Side-chain swaps in a minibinder against 4-hydroxy-4-methyl-2-oxoglutarate aldolase

The target is 4-hydroxy-4-methyl-2-oxoglutarate aldolase from a flowering plant (Magnoliopsida).

Target sequence: MALVTTAEVCDANPQLLVSGELRALQPVFQIYGRRQVFSGPVVTLKVFEDNVLVREFLEEKGNGRVLVVDGGGSKRCAILGGNPVVQAQNNGWAGIVVNGCIRDVDEINSCDIGVRALASHPVKANKKGIGEKHVPVTLAGTRILDGEYLYADTDGILISKTELSV

Starting binder, 88 residues: GLTFPSLKEAYQYYLPQSVAAMRARRAARGLESNAQTVAEMSPDERDDLEDADQAAKRSVFRYIRQQTAGGSKAEEDRLQEEFVALLQ

The two are predicted to dock like this:
Amino acid sequence: MALVTTAEVCDANPQLLVSGELRALQPVFQIYGRRQVFSGPVVTLKVFEDNVLVREFLEEKGNGRVLVVDGGGSKRCAILGGNPVVQAQNNGWAGIVVNGCIRDVDEINSCDIGVRALASHPVKANKKGIGEKHVPVTLAGTRILDGEYLYADTDGILISKTELSV
Amino acid sequence: GLTFPSLKEAYQYYLPQSVAAMRARRAARGLESNAQTVAEMSPDERDDLEDADQAAKRSVFRYIRQQTAGGSKAEEDRLQEEFVALLQ
Repeated sequence: MALVTTAEVCDANPQLLVSGELRALQPVFQIYGRRQVFSGPVVTLKVFEDNVLVREFLEEKGNGRVLVVDGGGSKRCAILGGNPVVQAQNNGWAGIVVNGCIRDVDEINSCDIGVRALASHPVKANKKGIGEKHVPVTLAGTRILDGEYLYADTDGILISKTELSV
Repeated sequence: GLTFPSLKEAYQYYLPQSVAAMRARRAARGLESNAQTVAEMSPDERDDLEDADQAAKRSVFRYIRQQTAGGSKAEEDRLQEEFVALLQ
């Protein structure tokens, strides 16, 4: 469990910021979920207005991983809802970061898990099962690779190429 | 109004109603099934059951909001967290 803030991580690692090994996401996400501070190895997913692969990932044992979902920035529907987040909590996921929208916010905010998303939206996404697992994604101004490391708190979200000793 | 001895009992009250409504909508579309277990269900029927479960949970969140109306947000939050803990 991290005992330092994202700001302290940045202050302690200026060389990593210069090299691009450590990157801060643009501040486009709202904070959801009960766990405002979370970190873990990244699992990437690219979808567009489709919730099937999101649910499939969250059905897996999380093992402290963070699911990073590039939903293309769509604000027309929610690609994450209450049931998958309860399931993710129960399966041991540390967090879910969504470049898109979520719904069932009352339920999600009651779950002991970190959730970041652009906004909430009441319309449900499609169920076509289209997307790409474990591929590089670009969101919030940053290219993120499967297996990188994510650190989040109330100041923001950092991506590191390697696990930091924090 | 309607009250329950526990949040578990509230959920057990709303879930069968939500499932029955889902089955009625499927029957109206010609999608009836004799499935008795989740394993017997088609993927489409499982998706509808998940939606029905979400609807039941939304009813419990609405119930909590009604029971704590005019009270503290802290008590509302506590009950919501208690309910989510039951879903583990």

Every structure and every statement about binding here comes from prediction, not measurement.

The first design swaps the binder's last residue, Q88N, where the glutamine rests against the target's N90. The swap makes no real difference to predicted binding. N88 stays against N90 and forms hydrogen bonds to both it and the target's Q89. Such bonds may be worth little at an exposed chain end, where water competes for them. The starting sequence remains the working design, meaning the best so far and the base for the next swap.

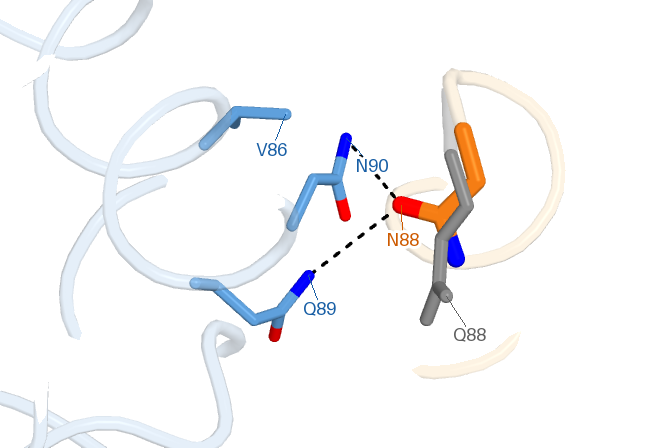
Q88N near the target's V86, Q89 and N90, with the old side chain in gray, the new one in orange and target residues in blue. Here and below, any dashes link polar atoms that lie close in one sampled model; the text counts only contacts that most of the models share.

Next door, L87K replaces a loop leucine that only grazes the target's V86, N90 and E107. It renders the binder neither more nor less potent in the prediction. K87 makes no lasting contact with the target, which suggests that the leucine contributes little at this stage. The swap is not kept.

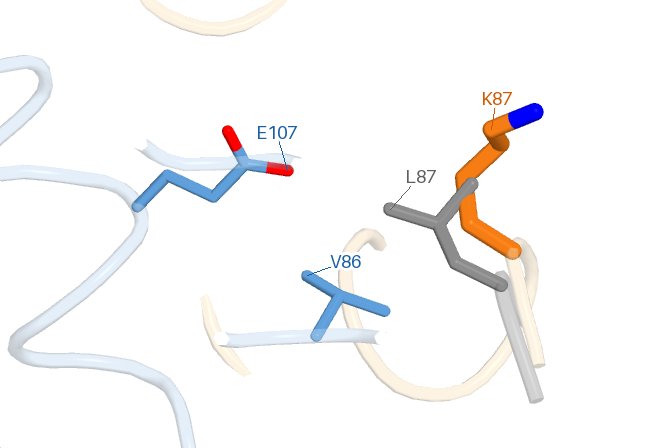
L87K beside the target's V86 and E107.

R65V changes an arginine in the binder's second helix that forms a salt bridge with the target's D106. As modelled, the swap leaves the binder far less sticky toward the target. The variant cannot be placed on the target with confidence. Valine has neither the charge nor the reach to pair with D106, so the salt bridge is probably an important anchor. R65 stays.

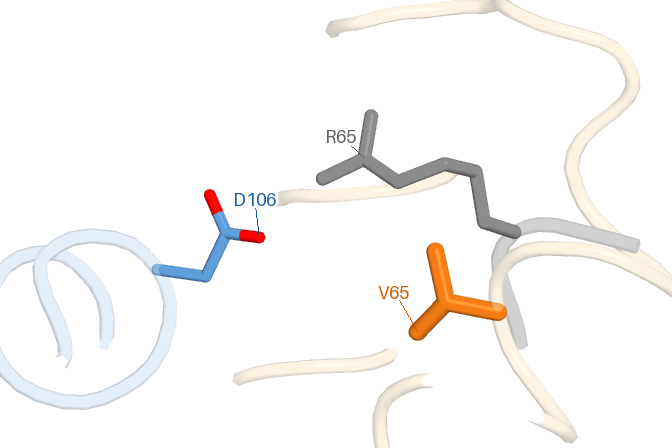
R65V laid onto the earlier design's pose, with the target's D106.

In the binder's third helix, E81K reverses the charge of a glutamate lying against the target's R34 and S110. With this swap included, the binder is expected to track the working design closely. K81 touches R34 but loses S110, and the binder's E50 now leans on the target's N83. Since reversing the charge changes so little, attraction between the glutamate and R34 seems unimportant. The lysine is not kept.

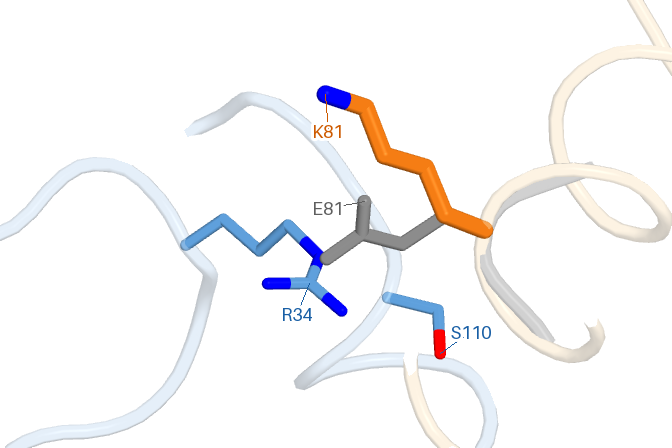
E81K with the target's R34 and S110.

E81I replaces the same glutamate, next to the target's R34 and S110, with a branched hydrophobic residue. In this model, the swap appears to leave the binder better at binding the target. I81 touches both of those residues, and the binder's Q54 gains contact with the target's D104. The likely reason is that this spot rewards nonpolar contact more than either charge, and even an arginine such as R34 offers a hydrocarbon stem to lie against. E81I enters the working design.

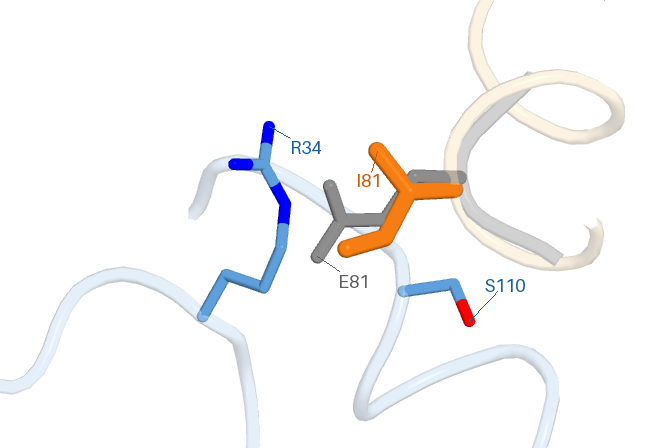
E81I with the target's R34 and S110.

One helical turn along, V84Y puts a large aromatic ring in place of a valine that sits against the target's S110 and C111. Once it is introduced, the design becomes a far weaker binder in the prediction. No reliable bound arrangement emerges, so there are no new contacts to read. The valine plausibly occupies a space too tight for tyrosine, and it is retained.

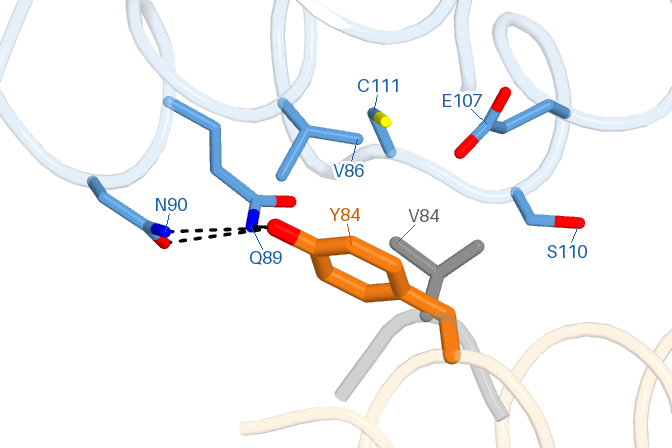
V84Y among the target's V86, Q89, N90, E107, S110 and C111.

Back in the second helix, K57R changes a lysine that hydrogen-bonds to the target's N83 and lies against its E107, forming a salt bridge there. The swap makes predicted binding stronger. R57 keeps the hydrogen bond and the salt bridge, and now lies against N83. Elsewhere, the binder's E50 and Q54 each give up a hydrogen bond to N83, and Q54 leaves the target's G82. Arginine's broad, flat guanidinium group may span N83 and E107 well enough to outweigh those losses. K57R is carried forward.

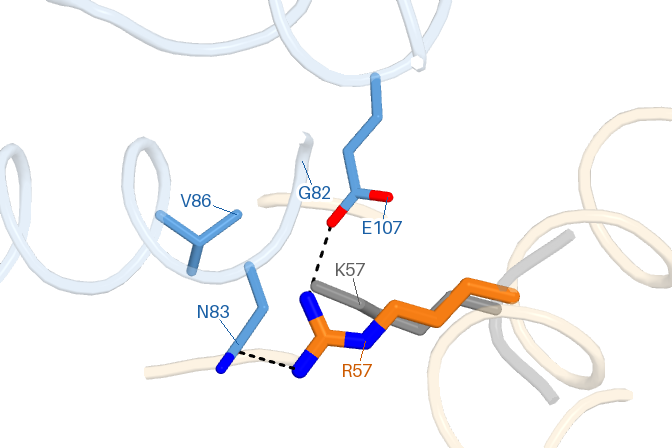
K57R with the target's G82, N83, V86 and E107.

Q80M alters a third-helix glutamine that only brushes the target's D106 and S110. It renders the modelled binder more potent at binding the target. M80 settles against D106, the aspartate that the binder's F61 and R65 also engage. A flexible, nonpolar methionine probably fills out the edge of this patch better than a polar amide does. Q80M joins the working design.

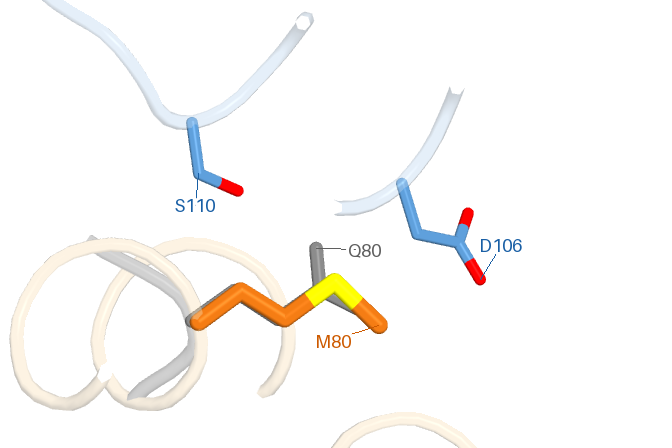
Q80M with the target's D106 and S110.

The next design combines R58G and L87V. The binder's R58, in the second helix, forms a salt bridge with the target's D104 while sitting near the like-charged R103, and its L87 by now rests on the target's V86. In the prediction, the pair renders the binder less sticky toward the target. G58 has no stable contact, V87 only skims the target's E107, and the binder's R57 no longer lies against the target's N83. The lost salt bridge, a helix loosened by glycine or the lost leucine contact could each be responsible. Neither swap is kept.

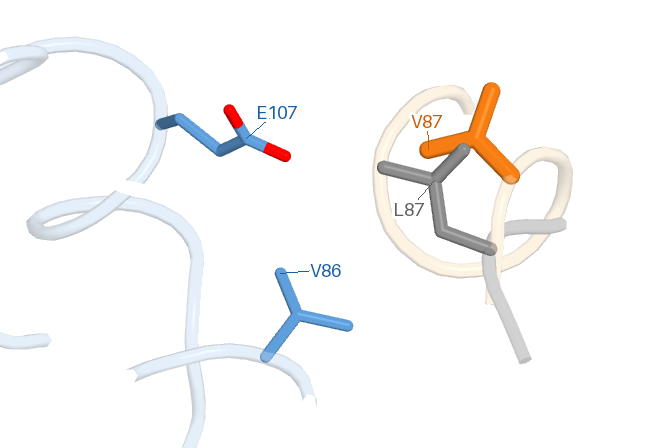
L87V with the target's V86 and E107.

R57K and I81W are also tried together. In the working design, R57 engages the target's N83 and E107, and I81 lies against the target's R34 and S110. As long as both swaps are included, the binder is expected to underperform the working design. K57 keeps the salt bridge to E107 but loses N83, which picks up a hydrogen bond from the binder's E50. W81 still touches R34 and S110. Undoing the earlier gain at position 57 could explain the drop, so tryptophan cannot be judged separately. Both swaps are dropped.

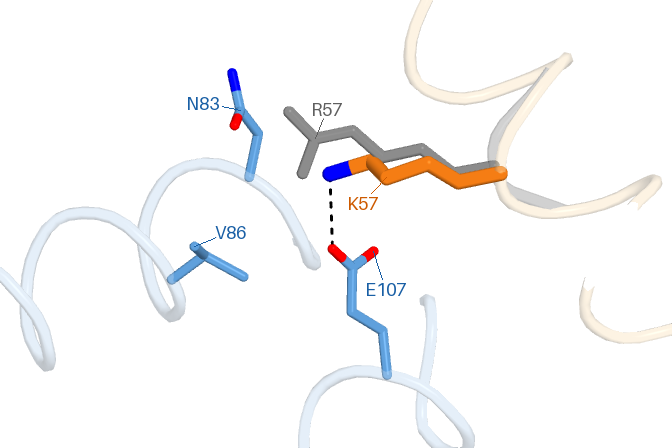
R57K with the target's N83, V86 and E107.

Another design pairs E50Y with E76R. At this point the binder's E50, in the second helix, forms a salt bridge with the target's R55, while its E76, in the third, has no regular contact with the target. In this model, the pair appears to leave the binder better at binding. Y50 lies against the target's R55 and N83, and R76 likewise makes no regular contact. The binder's D47 regains a salt bridge with R55, while its R57 loses the hydrogen bond to N83. The ring may add useful surface while D47 takes over the charge pairing. However, both swaps also make the binder less negative, and neither is tested alone, so the gain belongs to the pair. Both are carried forward.

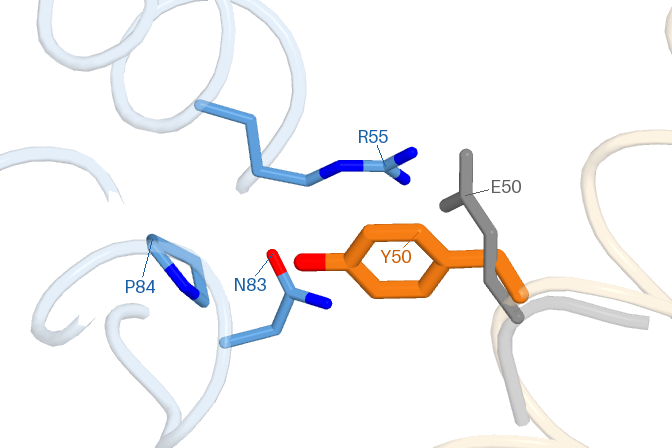
E50Y with the target's R55, N83 and P84.

Q54N shortens a second-helix glutamine that touches the target's D104 and hydrogen-bonds to its E107 and the backbone of its N83. Once the swap is introduced, predicted binding is neither tighter nor weaker. N54 is left with a hydrogen bond to N83. The glutamine's other contacts appear to be dispensable, perhaps because they only just repay the cost of shedding water. The working design keeps Q54.

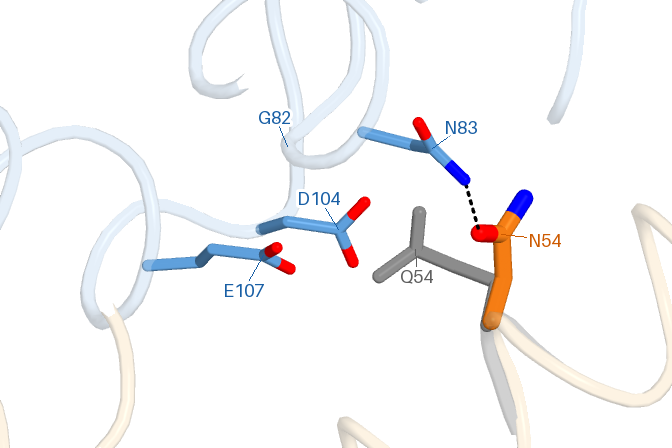
Q54N with the target's G82, N83, D104 and E107.

V84A trims the third-helix valine, which now rests on the target's S110. The swap makes computed binding far weaker. A84 still touches S110, so the contacts alone do not explain the loss. Taken with V84Y, the result suggests a site with a narrow size preference, which alanine underfills and tyrosine overfills. V84 stays.

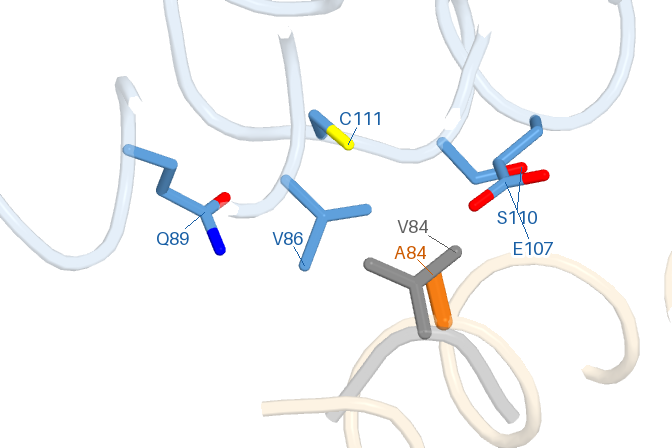
V84A among the target's V86, Q89, E107, S110 and C111.

F61D replaces a second-helix phenylalanine whose ring lies across the target's D106 and E107. It is predicted to render the binder far less potent at binding the target. No dependable complex is found. The swap removes a broad contact surface and brings a negative charge toward two acidic residues, and either change could be costly. It is not kept.

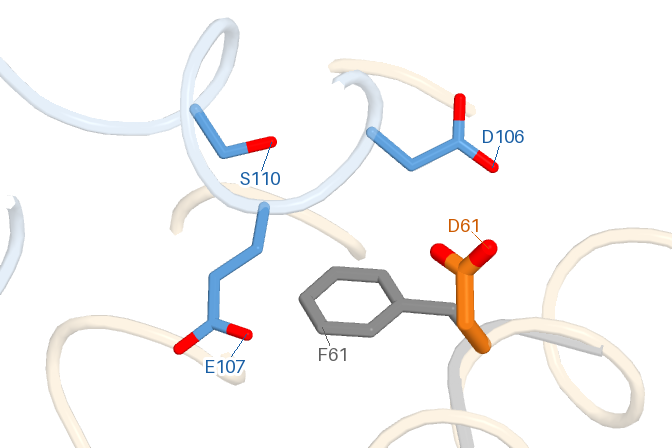
F61D laid onto the earlier design's pose, with the target's D106, E107 and S110.

F61K puts a positive charge in place of the same ring over the target's D106 and E107. As modelled, it leaves the binder far less sticky toward the target. Again the binder's placement is too uncertain to give contacts. Lysine complements the acidic patch in charge and still fails, so the loss of the ring is the likely cause in both designs. F61 stays.

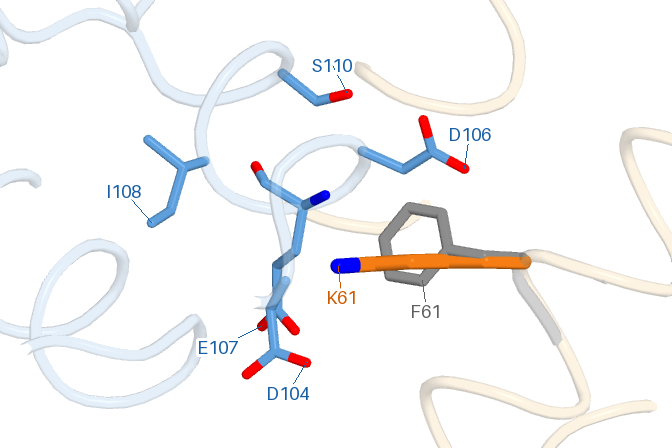
F61K laid onto the earlier design's pose, with the target's D104, D106, E107, I108 and S110.

Y50S and I81R together change the tyrosine lying against the target's R55 and N83 and the isoleucine lying against its R34 and S110. With both included, the binder is expected to underperform the working design. S50 makes no lasting contact. R81 still touches R34 and S110 but brings its positive charge close to that of R34, and the binder's R57 recovers its hydrogen bond to N83. Lost ring contact and charge repulsion are both plausible causes, and this design cannot separate them. Neither swap is kept.

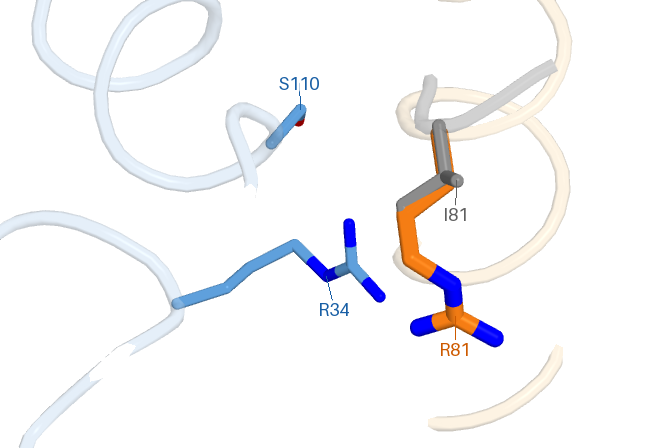
I81R with the target's R34 and S110.

The best design overall carries E50Y, K57R, E76R, Q80M and E81I. It is predicted to bind far better than the starting binder, and its interface is modelled with confidence.

Final sequence: GLTFPSLKEAYQYYLPQSVAAMRARRAARGLESNAQTVAEMSPDERDDLYDADQAARRSVFRYIRQQTAGGSKAERDRLMIEFVALLQ

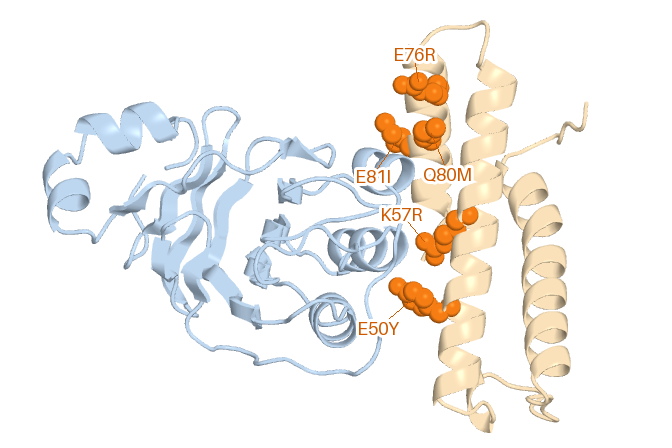
The whole final complex, with the target in pale blue, the binder in pale orange and the side chains that differ from the start as orange spheres.

The predictions favor a binder that covers the target's D106, E107 and S110 with well-fitted nonpolar side chains and sets positive charges around them. The most sensitive binder positions tested are 61, 65 and 84. They favor a phenylalanine over D106 and E107, an arginine that reaches D106, and a valine against S110, respectively. Further predicted gains come from methionine at 80, isoleucine at 81 and arginine in place of lysine at 57.

Tyrosine at 50, against the target's R55 and N83, and arginine at 58, paired with its D104, also look useful, though the evidence for both comes only from paired swaps. The binder's D47 forms a salt bridge with the target's R55, and its D51 does so with the target's K124 and K127, but neither position is tested. Binder positions 54, 87 and 88 tolerate the single swaps tried, and extra hydrogen bonds at the chain end bring no predicted gain.

The predictions argue most strongly against trading the ring at 61 for either charge, removing the salt bridge at 65, and making residue 84 much larger or smaller. With less certainty, they also discourage glycine at 58, serine at 50 and an arginine at 81 facing the target's R34.